The target is a phage tail protein from Entomomonas moraniae, possibly a single domain of it. The site is a proline-rich stretch near its N-terminus, mostly loop, which offers rings to pack against and backbone groups for hydrogen bonding. The binder is a 123-residue nanobody, numbered sequentially along the chain rather than by an antibody scheme. Every structure and binding outcome here comes from computation, not experiment.

Target sequence: MVAIEGILPYPIKYEGKLFKPPPDTPWIEIKHIPTTTEPLQTVEKLGGILQIDINHPLDTSAPKLLEDADKVKARLRPHVRFEYNGQSFTVRKVDYSQILIKDNYNVIHLSIYYKATINF

Starting nanobody: QVQLVESGGGLAQAGGSLRLSCAASGRTSSIKVTAWFRQPPGKEREFVAAGNFSYGRTYYADSVKGRFTISRDNAKNTVYLQMNSLKPEDTAVYYCAASLGYNPFYPEDLDYWGQGTQVTVSS

Computed backbone of the complex, before any changes:
């Protein structure tokens, strides 16, 4: 079982919690994006996305940011189980964006597509 | 189990300097971040500074940036807070704290606390 909070050694901004991003050091944002609220059907309707945004100061080189993204993807391979907010999930795949500039940071967005553990 | 012991507090004049020490003992290898917080008279405990020294990262509250420096002596398991250009507003009980995670900014993020040391800055 992988703990998301331990993969990279940076402070984390969580949904709904006060957080002022540090100006000169990397930090992470985690957002939970559940699938649409459609009726339950097959397995693809029982999942969602955990989005992890890795933020580096603008003077950070692209290879360093990509290295962090690769570390997260390597820990969250398909079929790996992870825990977030006391719930257990199974990785379907992990994709990440090209490097973007947002709010004075270089950012890469990781989308962790998951399925929920069915039994309680 | 980690024990943290602060020292170096006391009385200073405005514009003066003090150096606080935080000695850590026990299972210190599990500590990811060491932080200083302070509690001014009649106020809540507030963040001052922190260090993730294994990764060479430091964090400072805006009110102390440029005046205070956090550092660590690797050989002694001791973290320091060098406080320069002291102001009466810096008067507080200063606490050393440690986290098993990487967030040092709020009291609920810290797993271990020292007993505190008083710093008083006269005008």
């Amino acid at each position: 079982m992988v703990a998301i909070e331990g993969i990279l050694p940076y402070p984390i901004k969580y949904e709904g919690k006060l957080f002022k991003p540090p100006p000169d050091t990397p930090w992470i944002e985690i957002k939970h994006i559940p699938t649409t609220t459609e009726p339950l059907q097959t397995v693809e309707k029982l999942g969602g996305i955990l989005q992890i945004d890795i933020n580096h100061p603008l003077d950070t080189s692209a290879p360093k940011l990509l290295e962090d993204a690769d570390k997260v993807k390597a820990r969250l391979r398909p079929h790996v189980r992870f825990e977030y907010n006391g719930q257990s999930f199974t990785v379907r795949k992990v994709d990440y964006s090209q490097i973007l500039i947002k709010d004075n940071y270089n950012v890469i967005h990781l989308s962790i597509y998951y399925k929920a553990t069915i039994n309680f | 189990q980690v024990q943290l012991v602060e020292s170096g507090g006391g009385l200073a004049q405005a514009g003066g300097s003090l150096r606080l020490s935080c000695a850590a003992s026990g299972r210190t290898s599990s500590i990811k971040v060491t932080a200083w917080f302070r509690q001014p008279p009649g106020k809540e405990r507030e963040f001052v500074a922190a260090g993730n020294f294994s990764y060479g990262r430091t964090y400072y509250a805006d009110s102390v940036k440029g005046r205070f420096t956090i550092s660590r002596d690797n050989a002694k398991n001791t973290v320091y807070l060098q406080m320069n250009s002291l102001k009466p507003e810096d008067t507080a009980v200063y606490y050393c704290a440690a986290s098993l995670g990487y967030n040092p900014f709020y009291p609920e993020d810290l797993d271990y606390w020292g007993q505190g040391t008083q710093v008083t800055v006269s005008s």

At the start, the binder's CDR2 loop meets target Pro9, Pro11, Pro22, Thr25 and Pro26, while CDR3 runs along Pro9 to Ile12 and Lys17 to Phe19. Binder Asp62 and Asp109 form salt bridges with target Lys20 and Lys17, respectively. Each trial makes one mutation in the parent, the best design so far.

Our model suggests that leucine in place of CDR3 Tyr102 greatly hinders recognition of the target. The tyrosine packs against target Pro9 and Tyr10, whereas the variant has no reliable bound position. Leucine is hydrophobic but lacks a flat ring, which may be what those two residues require.

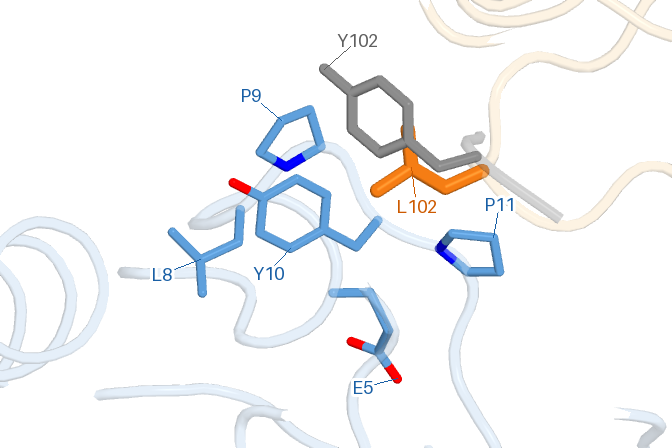
Leucine in place of Tyr102 near target Pro9 and Tyr10, with the old side chain gray, the new one orange and target residues blue. Dashes in these pictures mark polar contacts in a single prediction; the text goes by what most predictions agree on, which may be fewer bonds.

Introduced into the parent, arginine in place of Tyr102 produces a large predicted loss in binding. No dependable arrangement of the complex emerges. Arginine can stack through its planar tip, but a flexible, charged side chain is probably a poor substitute for a ring against target Pro9 and Tyr10.

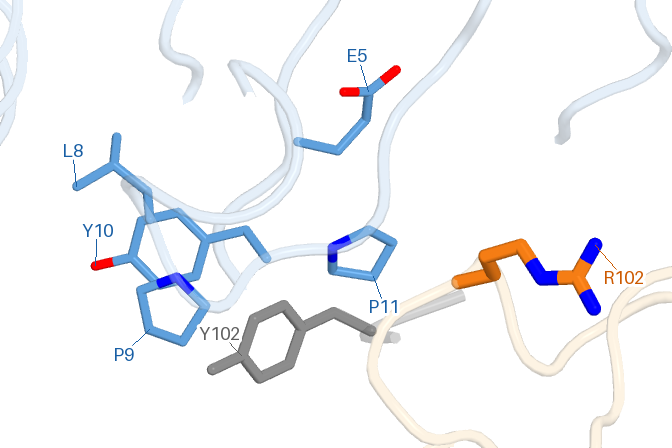
Arginine in place of Tyr102, laid onto the parent's pose near target Pro9 and Tyr10.

If glutamate is introduced in place of Tyr102, binding is expected to weaken sharply. The model again cannot place the binder with confidence. A carboxylate is costly to strip of water and offers target Pro9 and Tyr10 little nonpolar surface, a plausible reason for the loss. Tyr102 stays.

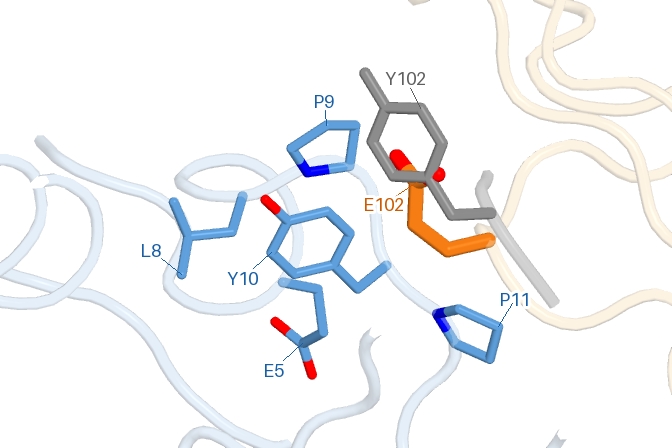
Glutamate in place of Tyr102 near target Glu5, Pro9 and Tyr10.

Benchmarked against the parent, the variant with tryptophan in place of CDR2 Tyr55 ranks lower for predicted binding. The tyrosine rests on target Pro9, but with tryptophan the binding geometry becomes uncertain. The larger double ring may not fit beside this proline.

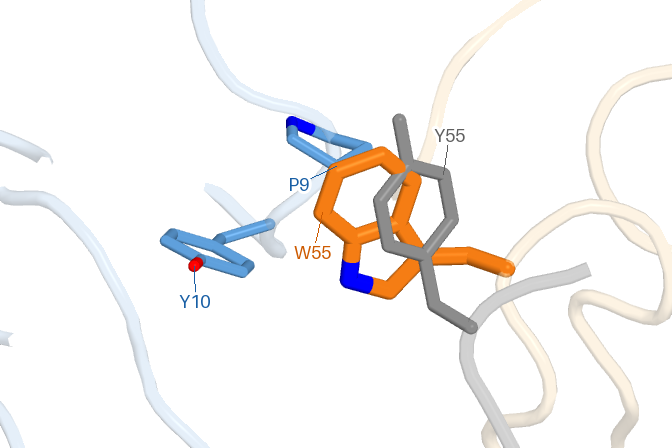
Tryptophan in place of Tyr55 near target Pro9 and Tyr10.

Our model suggests that tryptophan in place of CDR3 Pro104 enhances recognition. The proline has no consistent target contact, and the tryptophan only grazes target Pro11 and Pro22. Elsewhere, binder Phe105 gains packing on Lys20, Arg57 shifts its packing from Pro26 to Thr25, and Tyr59 loses Pro11 and Pro22. The indole may begin to occupy space by those two prolines, or removing proline may let CDR3 settle differently; the contacts do not decide the matter. This variant becomes the parent.

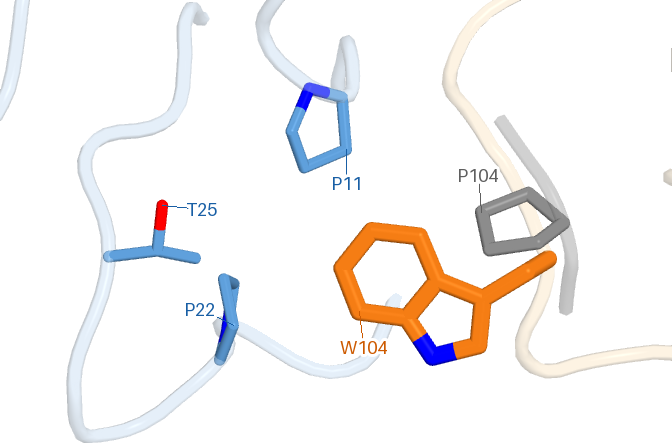
Tryptophan in place of Pro104 near target Pro11, Pro22 and Thr25.

Introduced into the new parent, tyrosine in place of CDR3 Phe105 produces no net change in predicted binding. Both rings pack on target Lys20, so the added hydroxyl appears to be tolerated without contributing. Phe105 is retained.

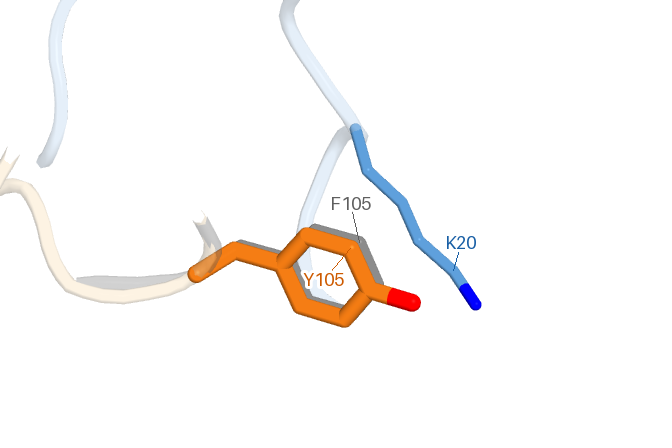
Tyrosine in place of Phe105 beside target Lys20.

If isoleucine is introduced in place of Phe105, binding is expected to weaken. Packing moves from target Lys20 to Pro22, and binder Tyr106 gains a hydrogen bond to the Lys20 backbone. These contacts apparently do not make up for a ring, which can lie broadly along the lysine's hydrocarbon chain.

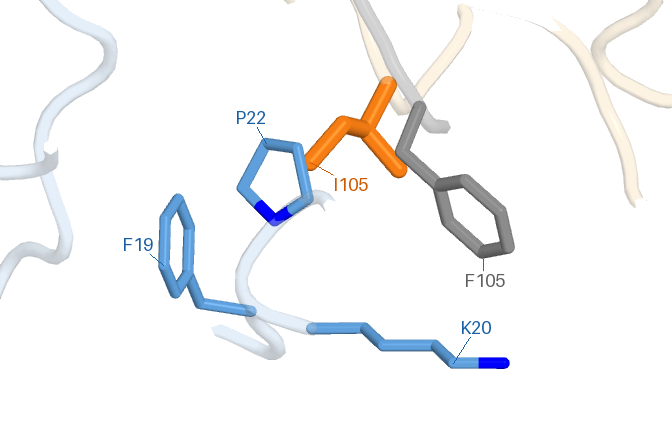
Isoleucine in place of Phe105 near target Phe19, Lys20 and Pro22.

Compared with the parent, the variant with tryptophan in place of CDR3 Asn103 ranks far lower for predicted binding. The asparagine packs on target Pro11 and hydrogen-bonds to the backbone of Ile12, a strand residue. With tryptophan, no convincing complex forms in the model. A bulky ring probably cannot reproduce the close approach of a small amide.

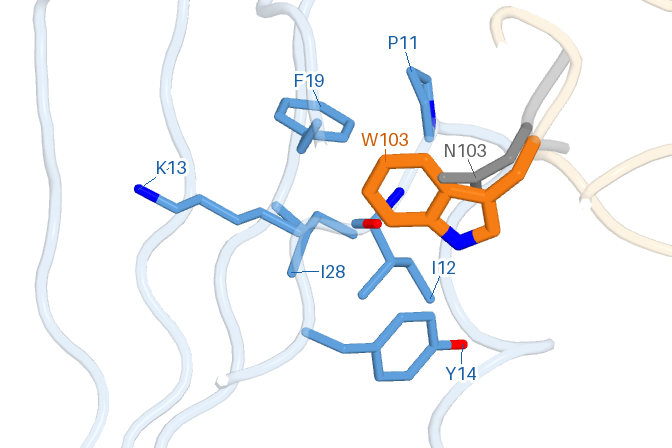
Tryptophan in place of Asn103, laid onto the parent's pose near target Pro11, Ile12 and Phe19.

Our model suggests that leucine in place of Tyr55 leaves recognition about the same. Leucine still packs on target Pro9, although binder Asn52 loses its hydrogen bond to that residue's backbone. Taken with the tryptophan result, this implies that position 55 needs moderate nonpolar bulk rather than aromaticity. The parent keeps its tyrosine.

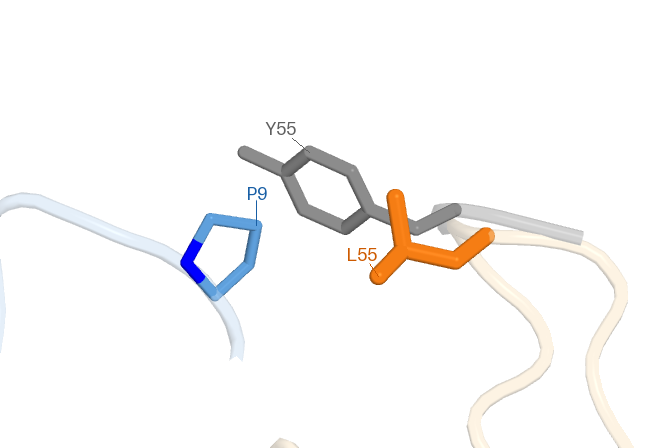
Leucine in place of Tyr55 beside target Pro9.

Aspartate in place of Asn103 produces a large loss in predicted binding. The asparagine's contacts with target Pro11 and Ile12 give way to an unresolved pose. Aspartate is nearly the same size, but it is charged and its side chain cannot donate a hydrogen bond. Both substitutions at this position are therefore consistent with a need for a compact, neutral amide.

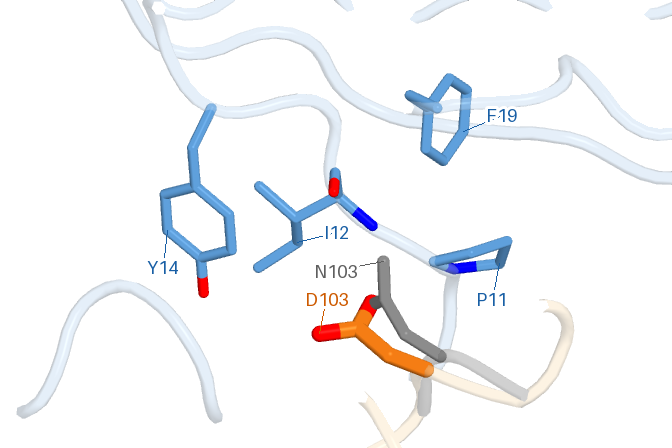
Aspartate in place of Asn103, laid onto the parent's pose near target Pro11 and Ile12.

If valine is introduced in place of CDR3 Tyr106, binding is expected to improve. The tyrosine packs on target Leu18 and Phe19, while the valine packs on Lys20. Binder Phe105 now extends across Pro21, Pro22 and Pro23, although Asn52 loses its bond to the Pro9 backbone and Arg57 its packing on Thr25. The smaller side chain seems to let the neighboring ring settle onto the run of prolines. Val106 is carried forward with Trp104.

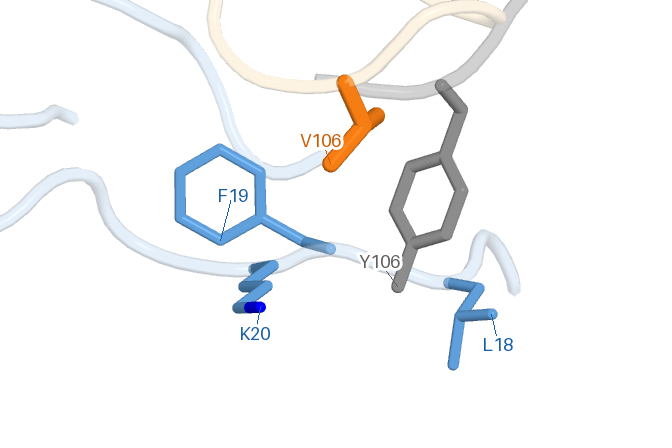
Valine in place of Tyr106 near target Leu18, Phe19 and Lys20.

Benchmarked against this parent, the variant with leucine in place of CDR2 Tyr59 ranks far lower for predicted binding. Both side chains pack on target Thr25, and binder framework residue Lys65 even gains a salt bridge with Asp24. The contacts do not explain the drop, though leucine's lack of a polar group may suit this polar part of the loop poorly.

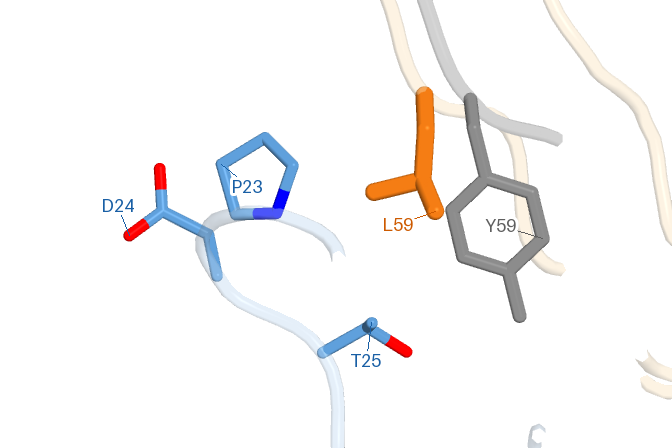
Leucine in place of Tyr59 near target Pro23, Asp24 and Thr25.

Our model suggests that isoleucine in place of Phe105, now alongside Val106, greatly hinders recognition. The phenylalanine spans target Lys20 through Pro23, and without it the binder finds no well-defined position. The penalty is larger than for the same mutation earlier, probably because more of the interface now rests on this ring.

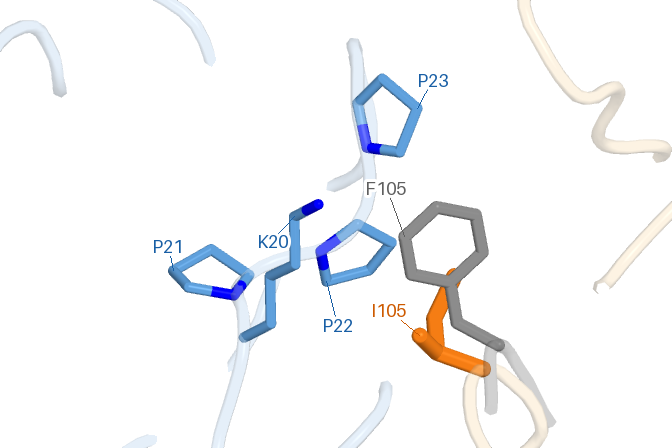
Isoleucine in place of Phe105 near target Lys20, Pro21, Pro22 and Pro23.

Introduced into the parent, leucine in place of CDR2 Asn52 produces no net change in predicted binding. In this background either side chain only brushes target Pro9, so there seems to be little to lose or gain. Asn52 remains.

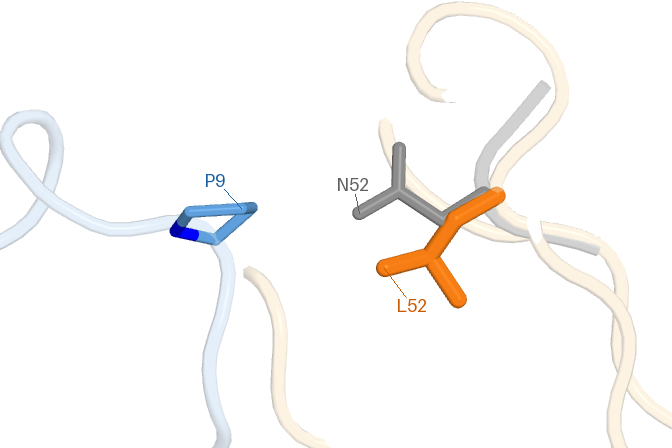
Leucine in place of Asn52 beside target Pro9.

If threonine is introduced in place of Tyr59, binding is expected to improve. Where tyrosine packs on target Thr25, threonine hydrogen-bonds to it and packs on Pro23. Binder Asn52 regains its bond to the Pro9 backbone, Trp104 packs on Pro11, and Lys65 pairs with Asp24. That salt bridge also appears with leucine at position 59, so it cannot by itself account for the gain. A short side chain with a hydroxyl for Thr25 is the likelier explanation. Thr59 joins the parent.

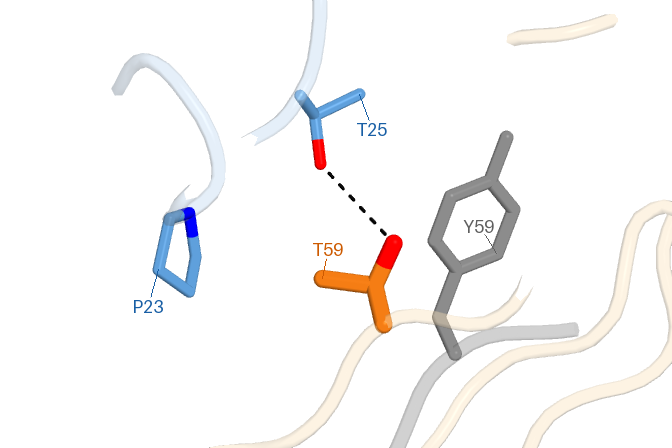
Threonine in place of Tyr59 near target Pro23 and Thr25.

Against the updated parent, the variant with glutamate in place of Tyr102 ranks far lower for predicted binding. Packing on target Pro9 and Tyr10 is again replaced by an uncertain pose. The gains made elsewhere evidently do not compensate for exchanging this ring for a charge.

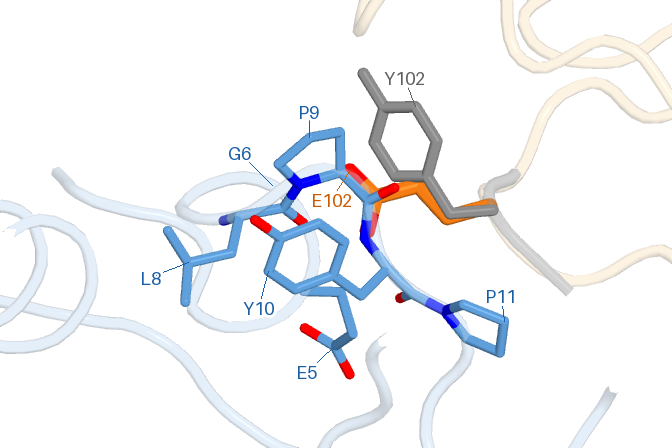
Glutamate in place of Tyr102, laid onto the parent's pose near target Glu5, Pro9 and Tyr10.

Our model suggests that phenylalanine in place of Tyr102 has no appreciable effect on recognition. It keeps the packing on target Pro9 and Tyr10. Set beside leucine, arginine and glutamate, it indicates that the aromatic ring matters here and the hydroxyl is dispensable. The parent is unchanged.

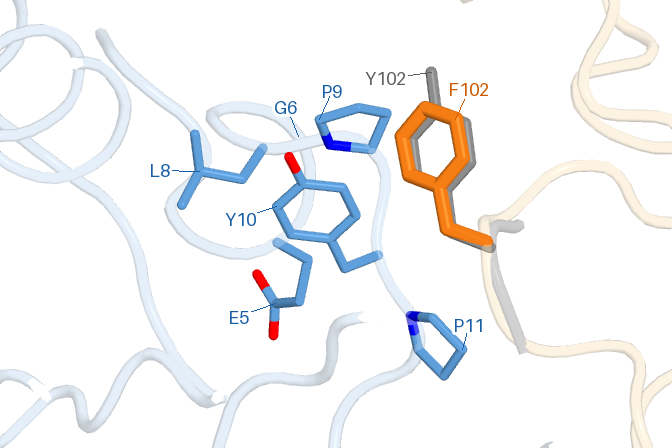
Phenylalanine in place of Tyr102 near target Pro9 and Tyr10.

The best design overall carries threonine in place of Tyr59, tryptophan in place of Pro104 and valine in place of Tyr106. It ranks far above the starting nanobody for predicted binding, and its interface is modelled with confidence.

Final nanobody: QVQLVESGGGLAQAGGSLRLSCAASGRTSSIKVTAWFRQPPGKEREFVAAGNFSYGRTTYADSVKGRFTISRDNAKNTVYLQMNSLKPEDTAVYYCAASLGYNWFVPEDLDYWGQGTQVTVSS

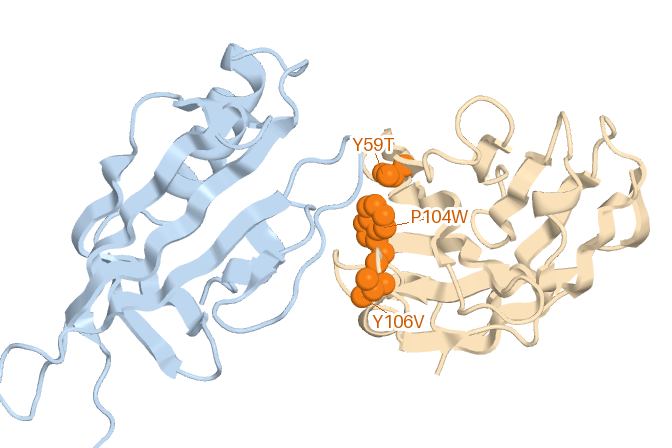
The final complex, with the target pale blue, the binder pale orange and the side chains that differ from the start as orange spheres.

For this target, the predictions favor aromatic rings laid against its prolines: tyrosine or phenylalanine at binder position 102 for Pro9 and Tyr10, tryptophan at 104 for Pro11 and Pro22, and phenylalanine at 105 for Lys20 through Pro23. Among these rings, they favor asparagine at 103 to bond with the Ile12 backbone. Smaller residues are preferred to tyrosine at two positions: valine at 106, apparently making room for Phe105, and threonine at 59, which meets Pro23 and Thr25. Binder Arg57 on Tyr10 and Lys65 paired with Asp24 add untested supporting contacts, while positions 52 and 55, both at Pro9, tolerate leucine in the backgrounds tried. The predictions disfavor aliphatic or charged residues at 102, isoleucine at 105, bulk or negative charge at 103, tryptophan at 55 and leucine at 59.